# Reading a minibinder's interface with an ASCH domain

The surface this binder covers combines a hydrophobic patch, built from helix, strand and loop residues, with a short helix and a long loop whose backbone is open to hydrogen bonding. It belongs to an ASCH domain-containing protein, and the binder is an 87-residue miniprotein. Every structure and binding outcome here is computed, and none is measured.

Target sequence: MKALTVKQPWALAIILDGKDVENRSRPTKYRGQLYIHAGKGWAPEGSDTVFQLTGVHYSTGSLAHGMVIGTVDLIDCHHASECADWAETGSACSEWALADQWHWILTNPRALACPFPEKGKLGLWNLAEVP

Starting binder: MSLRRRVAALYRQLTAAERQAADRSFVRLYQESGLPAYLDENGRNVIDLPNAEDFARYAAFLADPASQAELRRAIEEFERLVERRRQ

In silico complex, binder last:
Amino acid sequence: MKALTVKQPWALAIILDGKDVENRSRPTKYRGQLYIHAGKGWAPEGSDTVFQLTGVHYSTGSLAHGMVIGTVDLIDCHHASECADWAETGSACSEWALADQWHWILTNPRALACPFPEKGKLGLWNLAEVP
Amino acid sequence: MSLRRRVAALYRQLTAAERQAADRSFVRLYQESGLPAYLDENGRNVIDLPNAEDFARYAAFLADPASQAELRRAIEEFERLVERRRQ
């Protein structure tokens, strides 16, 4: 199964807080199930953005990292410049979407009952499925 | 609309004082459920989840129908406050 390393708090937000768009500088043709790996990094604007969108504040460095925390389905990918919702409504495809980024569209988040440690890698990488 | 998106939409409609009241209500709800929540020095609702066990506990709380019902009731209380204020 493919895995994606994501900075906190975005990794948690994908699995637990309804973050349905992951912003990336590059597209992907991959579609299917995806492990979400919480990396060791922290997104600088992450605490404020999550608070604005969920009403919960996660302090910098306060979330589990260096581990796989859940799965999603990657169902679509488009660039912000071709985002149909912006073209039709003047609003992004998601409250989580950013300008000048590729929007990786995620659905069906599932938290692992037992998150497990794993080293992260750049981009999409292969991780053996855990029974 | 998920409960998380309802909270976000609610916060955009609340005054500063109402947001502080909402933060207190949600922190209390989380604490009563055994989660490591607190109000920070700015009065914001904070949760620290530094390890796998805390993450799993929070995930289980969010998935639990009774917890969802409590969250929904708290959201609805503040939504009614906004409705009364607009009249």
């Amino acid at each position: 199964m493919k895995a994606l390393t994501v900075k906190q708090p975005w990794a948690l937000a994908i699995i637990l807080d309804g973050k349905d768009v992951e912003n990336r500088s590059r597209p992907t043709k991959y579609r299917g199930q995806l492990y979400i790996h919480a990396g060791k990094g922290w997104a600088p604007e992450g605490s404020d953005t999550v608070f604005q969108l969920t009403g919960v504040h996660y302090s910098t460095g306060s979330l589990a990292h260096g581990m796989v925390i859940g799965t999603v389905d990657l169902i679509d990918c488009h660039h912000a410049s071709e985002c149909a919702d912006w073209a039709e409504t003047g609003s992004a495809c998601s409250e989580w979407a950013l300008a000048d980024q590729w929007h990786w569209i995620l659905t069906n988040p599932r938290a692992l009952a037992c998150p497990f440690p794993e080293k992260g890698k750049l981009g999409l990488w292969n991780l053996a499925e855990v029974p | 609309m998920s409960l998380r998106r309802r909270v976000a939409a609610l916060y955009r409609q609340l005054t500063a004082a109402e947001r502080q009241a909402a933060d207190r209500s949600f922190v209390r709800l989380y604490q009563e459920s055994g989660l490591p929540a607190y109000l920070d020095e700015n009065g914001r609702n904070v949760i620290d989840l530094p390890n796998a066990e805390d993450f799993a506990r929070y995930a289980a709380f969010l998935a639990d129908p009774a917890s969802q019902a409590e969250l929904r009731r708290a959201i609805e209380e503040f939504e009614r406050l906004v409705e009364r204020r607009r009249q």

In the starting model, the binder's helix 1 lies against the target's short helix around F51 and L53. Its strand 2 runs alongside target H57, and its helix 3 covers the patch, where binder F55 meets target L12, I15, L16, I69, A111 and P115. Each mutant carries one substitution and is compared with the incumbent, the best design so far.

## The outer helices and strand 2

Suppose E77→R is introduced in the binder's helix 4, where the glutamate has no lasting contact with the target. What happens to binding? The prediction is little change. The arginine makes no steady contact either, so the charge reversal is probably too remote to matter. The starting design remains the incumbent.

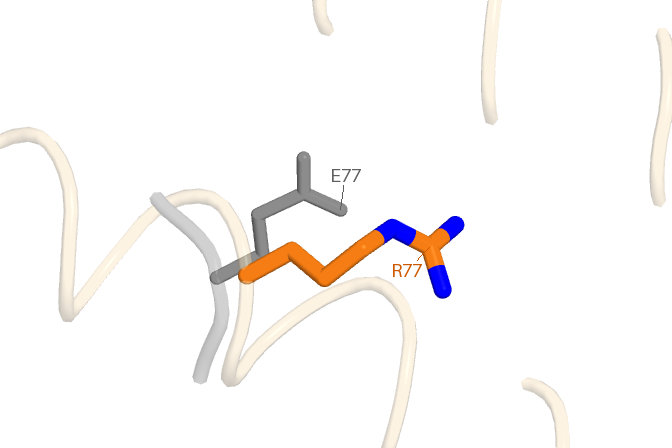
E77→R, with the old side chain in gray and the new one in orange; target residues, blue in these close-ups, are too distant to appear here. Only one of the repeated predictions is pictured each time, with dashes for its possible hydrogen bonds; a bond that most other predictions lack is treated as absent in the text.

Binder V46, on strand 2, rests against target H57. Is V46→F expected to keep, gain or lose binding? It likely keeps it. The ring reaches target H57, Y58 and S59, but binder R44 loses its hydrogen bond to H57 and its contact with target F51. The gains and losses may cancel, and valine stays.

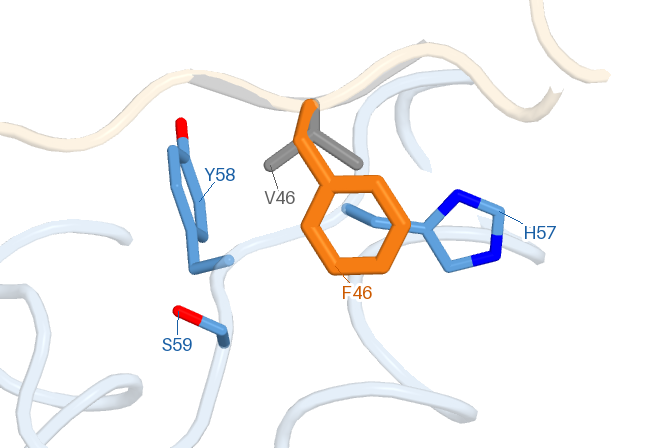
V46→F beside target H57, Y58 and S59.

In helix 1, binder R12 forms a salt bridge with target E95. Does R12→N raise binding? It doesn't; predicted binding is flat. The shorter, neutral asparagine gives up the bridge and finds no regular partner. This ion pair seems to contribute little, as is common where water competes for the charges.

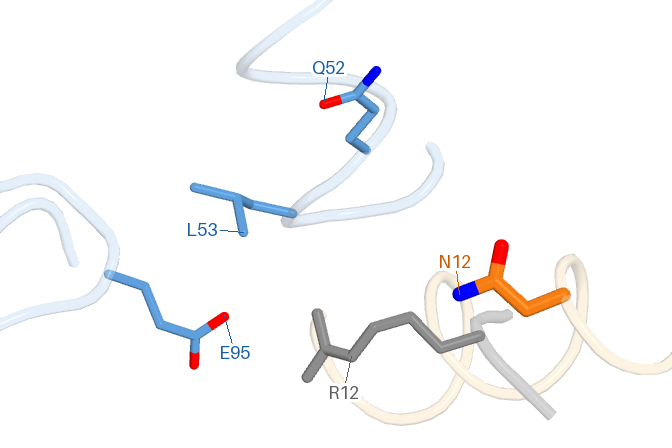
R12→N near target Q52, L53 and E95.

## Helices 1 and 3

Binder A56, in helix 3, only grazes target A113. Does A56→L do anything to binding at all? Yes, it is predicted to strengthen it. Leucine reaches target P115, while binder R4 and A8 pick up contact with target T54 and binder R44 loses some of its contacts. The likely benefit is that a longer nonpolar side chain, well suited to a helix, covers surface that alanine leaves open. This mutant becomes the incumbent.

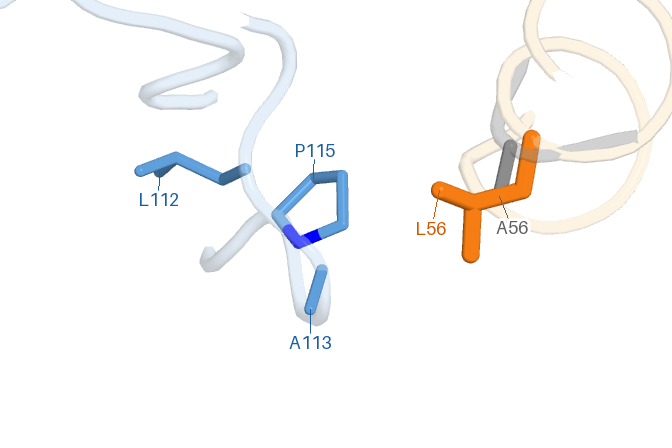
A56→L with target L112, A113 and P115.

Back in helix 1, binder Y11 leans on target F51. What happens if we introduce Y11→M? Probably little change in binding. Methionine has no persistent contact with the target, although binder R44 regains its contact with F51. Either the aromatic pairing is worth little or the arginine makes up for it. Tyrosine stays.

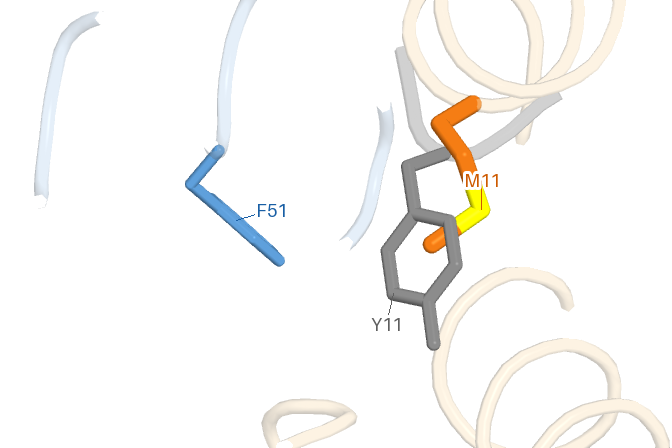
Y11→M next to target F51.

One turn away, binder A8 sits against target L53 and T54. Should we expect A8→S to keep, gain or lose binding? It is likely to lose binding. Serine still touches L53 and adds a hydrogen bond to target E95, but T54 drops away. A hydroxyl is costly to strip of water, and serine favors helices less than alanine does, so the new bond may not cover those costs.

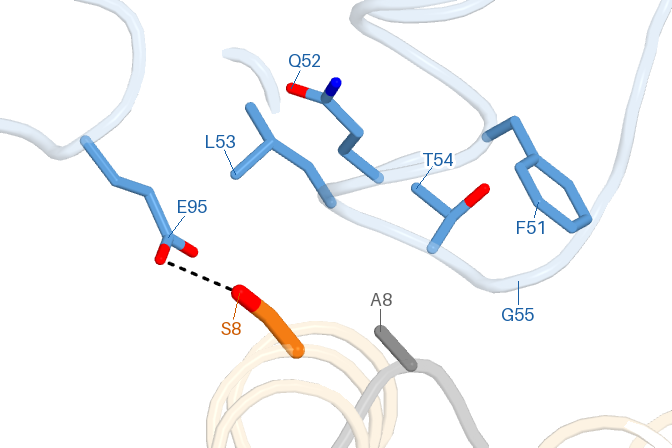
A8→S among target F51, Q52, L53, T54, G55 and E95.

Binder L62, in helix 3, lies on target L16. Does L62→R raise binding? No, the modelled binding stays level. Arginine trades the leucine-to-leucine contact for a hydrogen bond to the backbone of L16. This looks like an edge position, where a flexible chain can find a compensating interaction while keeping its charge near water.

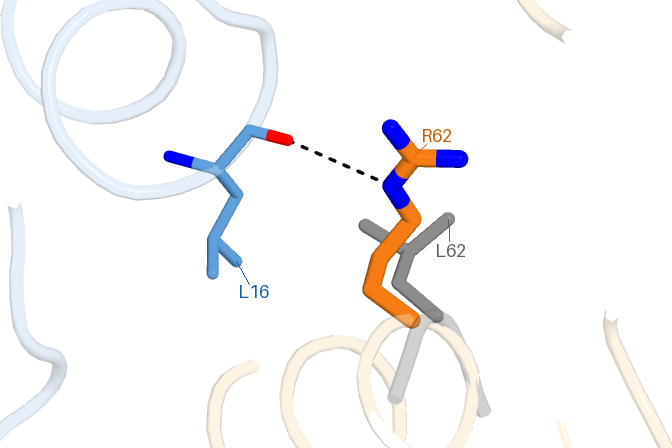
L62→R beside target L16.

Does L62→F, which replaces that same leucine on target L16 with an aromatic ring, do anything to binding? Yes, it weakens it in the prediction. Phenylalanine holds no steady target contact, and binder R4 shifts from target T54 toward L16. The rigid ring apparently can neither fit as leucine does nor hydrogen bond as arginine does. Leucine remains.

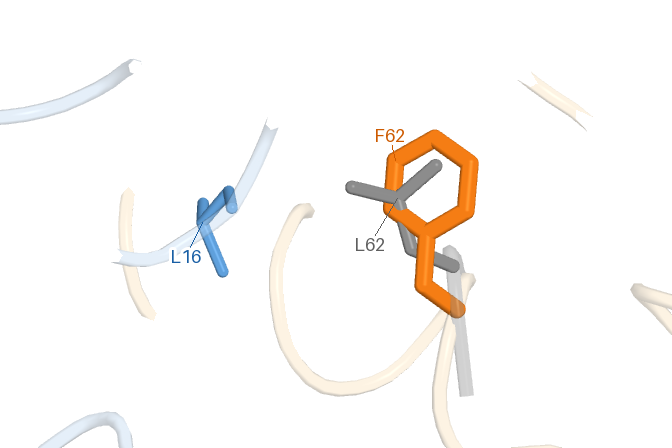
L62→F beside target L16.

Suppose we return to binder A8, against target L53 and T54, and try A8→W. What happens? Predicted binding falls sharply. Tryptophan touches target F51, Q52, T54 and G55 and hydrogen bonds to the Q52 backbone, but binder R4 loses T54 and binder Y11 loses F51. The bulky ring probably pushes helix 1 out of its seat. Together with the serine result, this suggests a site that needs something both small and nonpolar.

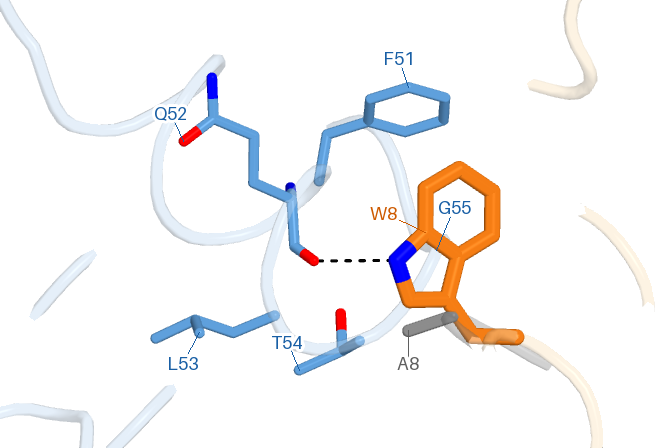
A8→W against the target stretch from F51 to G55.

Binder A52, in helix 3, nestles against target M67 and P115. Is A52→L expected to keep, gain or lose binding? It probably loses binding. Leucine touches the same residues and nothing else changes, so the contacts don't explain the drop. Perhaps alanine already fills the space and the extra bulk only crowds it. Alanine stays.

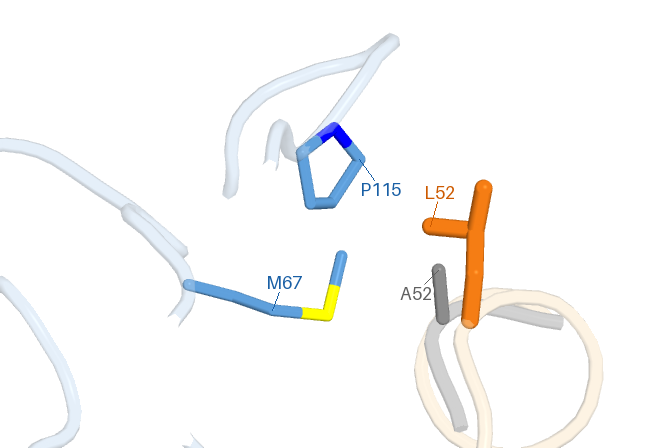
A52→L against target M67 and P115.

## The loop after strand 2

Binder D48 sits in this loop, touching target S62. Does D48→N raise binding? It does, according to the prediction. Asparagine lies against target S59 instead, and its neighbors gather there too: binder Y38 hydrogen bonds to S59, V46 touches it, and I47 pairs with its backbone. Binder I47 lets go of target V56, and binder L49 rearranges its contacts with target S62 and L63.

Asparagine has nearly the shape of aspartate, but it is neutral and can donate hydrogen bonds. Removing the charge may let the strand settle more closely along the target's loop. The design with A56→L + D48→N is now the incumbent.

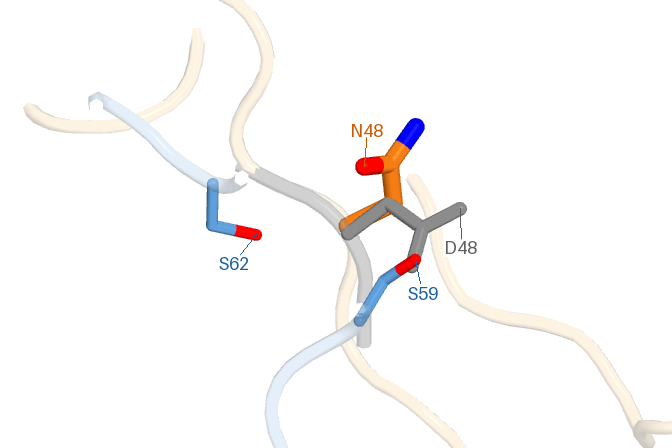
D48→N with target S59 and S62.

Next door, binder L49 packs against target L12 and Y58 while its backbone hydrogen bonds to target S62 and L63. Does L49→P make any difference? Yes, it is expected to weaken binding. Proline touches target L12 and L63 and bonds to the target's A64 backbone, but the Y58 contact and the earlier hydrogen bonds go, as does binder I47's pairing with target S59. With a short ring and no backbone NH, proline probably cannot match leucine's reach or bonding.

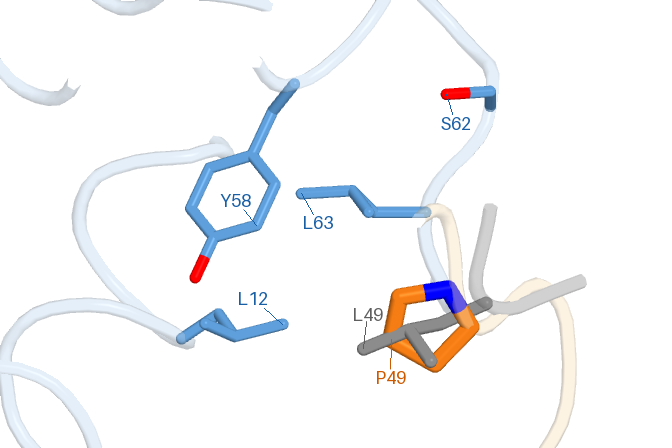
L49→P among target L12, Y58, S62 and L63.

What if L49→N puts a polar side chain in place of that leucine on target L12 and Y58? Binding would likely weaken a great deal. Asparagine makes backbone hydrogen bonds with target S62 and A64, but the side-chain packing disappears and binder I47 again loses its pairing with target S59. Proline keeps some nonpolar contact and suffers less, which suggests that hydrophobic burial is central here. Leucine is retained.

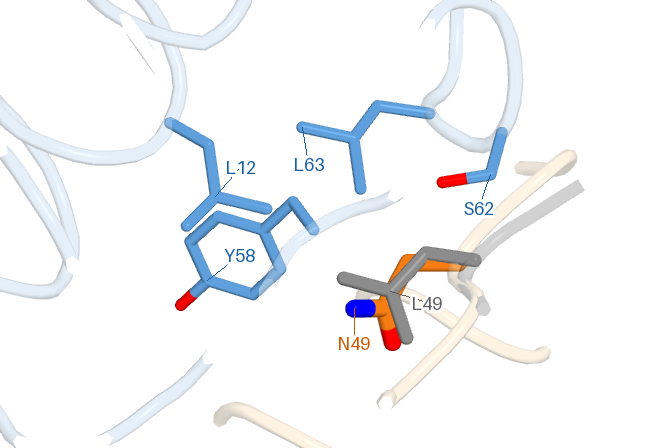
L49→N among target L12, Y58, S62 and L63.

## From the N-terminus across to helix 3

Binder V7, in helix 1, rests on target G55 in the incumbent. Should V7→I keep, gain or lose binding? It is likely to keep it. Isoleucine only brushes target T54 and G55, and the rest of the interface holds still. The added carbon seems to find no pocket to fill, so valine stays.

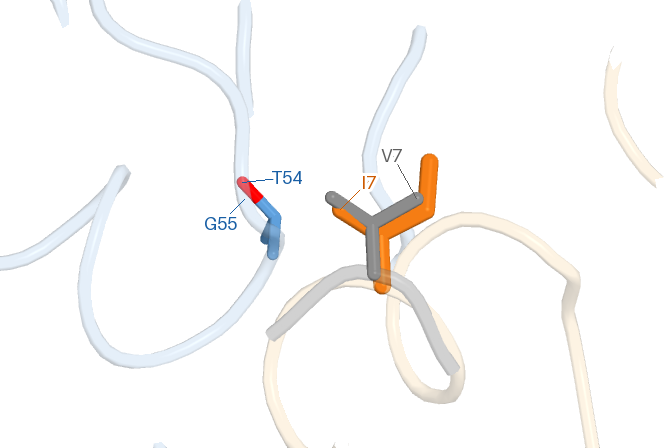
V7→I near target T54 and G55.

Binder S2, in the loop before helix 1, makes no regular contact with the target. Does S2→T raise binding? No, computed binding is flat. Threonine also stays clear of the target, and a swap between similar small polar residues presumably has little to act on here.

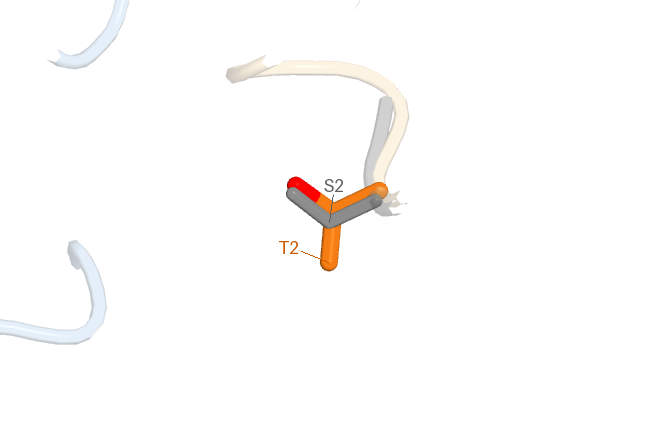
S2→T, with no target residue near enough to be drawn.

On strand 2, binder I47 touches target Y58 and pairs with the backbone of target H57 and S59. Does I47→L do anything to binding? Not really; it is predicted to be neutral. Leucine keeps Y58 and the H57 pairing and adds target V56. Several contacts with S59 go, as does binder R44's salt bridge, while binder L49 gains contacts along target S62 to A64. The loop seems to allow more than one comparable arrangement. Isoleucine stays.

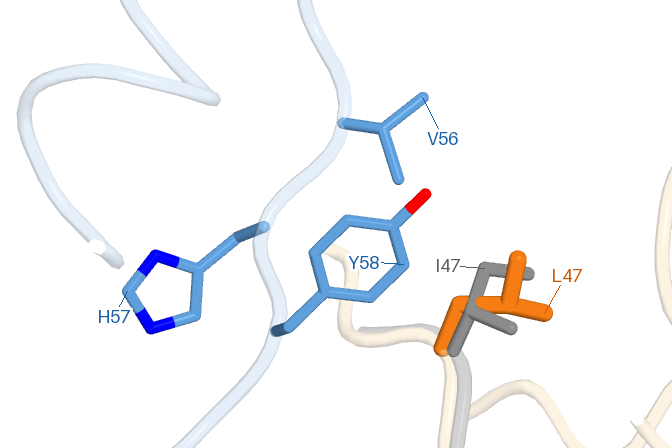
I47→L alongside target V56, H57 and Y58.

Binder L56 covers target A113 and P115 in the incumbent. Suppose L56→P is introduced; what happens? Modelled binding weakens severely. Proline touches the same residues, but elsewhere binder R44 loses its salt bridge and binder I47 and N48 lose their contacts with target S59. Proline cannot donate the backbone hydrogen bond a helix needs, so it probably distorts helix 3, right beside binder F55.

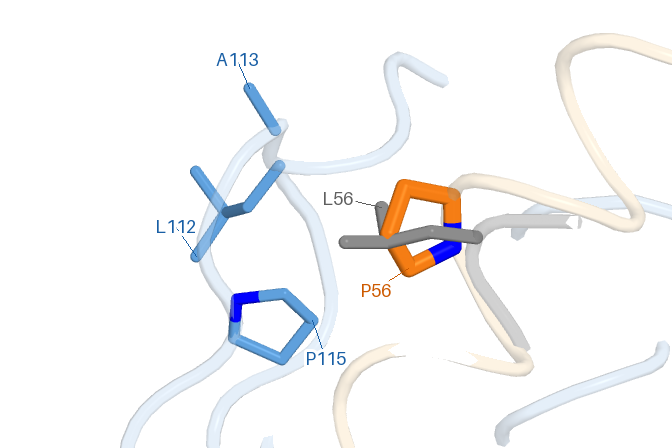
L56→P with target L112, A113 and P115.

Binder R44, on strand 2, forms a salt bridge with target D48 and both touches and hydrogen bonds to target H57. Is R44→Y expected to keep, gain or lose binding? It likely loses binding. Tyrosine gives up the bridge and the hydrogen bond and merely skims H57. The I47→L mutant manages without the bridge, so the cost may come from losing these interactions together with nothing in return.

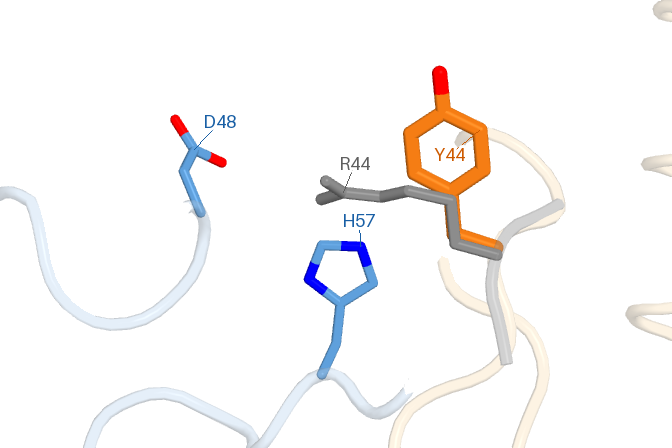
R44→Y near target D48 and H57.

Binder R5, in helix 1, makes only glancing contact with target L53 and E95. Does R5→T raise binding? It doesn't; the prediction is about the same. Threonine keeps a faint touch on L53, and nothing else shifts. The arginine apparently does little for the interface, and the incumbent stands.

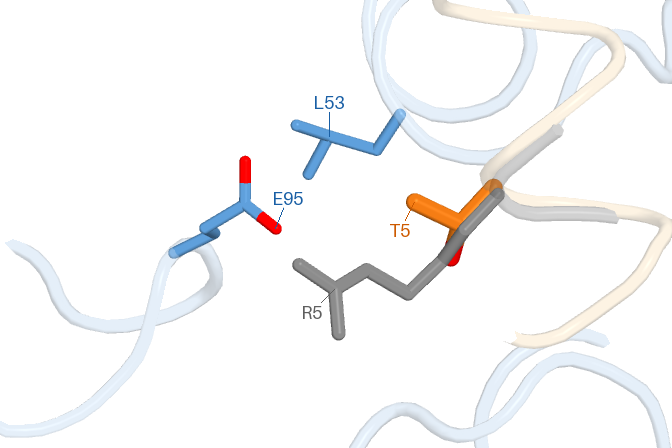
R5→T near target L53 and E95.

## The whole interface

The best design carries A56→L + D48→N. Its predicted binding is far better than that of the starting binder, and its interface is modelled with confidence.

Final binder: MSLRRRVAALYRQLTAAERQAADRSFVRLYQESGLPAYLDENGRNVINLPNAEDFLRYAAFLADPASQAELRRAIEEFERLVERRRQ

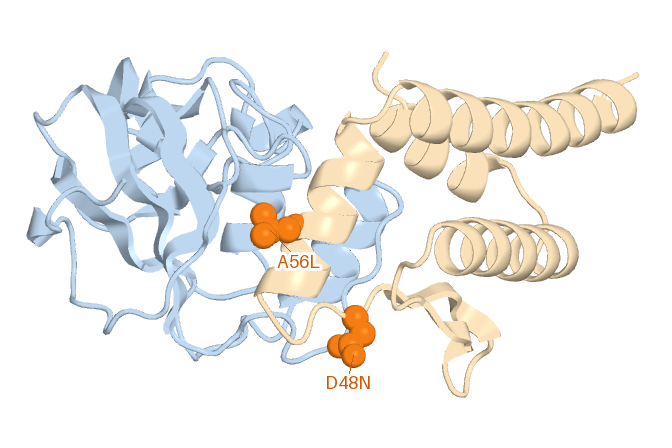
The final complex, with the target in pale blue, the binder in pale orange and the side chains that differ from the start as orange spheres.

On the hydrophobic patch, the predictions favor nonpolar side chains sized to their sites: leucine at binder 49 against target L12 and Y58, alanine at 52 against target M67 and P115, and leucine at 56 over target A113 and P115. Binder F55 sits at the center of this packing, though no substitution tests it. At the edge, binder 62 accepts leucine or arginine beside target L16.

Along the target's long loop, the models favor backbone pairing from binder 47, neutral asparagine over aspartate at binder 48, and arginine at binder 44 reaching target D48 and H57. Against the target's short helix, they favor a small, nonpolar alanine at binder 8. Binder positions 2, 5, 7, 11, 12, 46, 47 and 77 tolerate the substitutions tried, with no predicted gain.

The predictions argue against extra bulk at binder 8 and 52, polar side chains at 8 and 49, proline at 49 and 56, tyrosine at 44 and phenylalanine at 62. They favor filling open nonpolar surface while leaving the close fits undisturbed.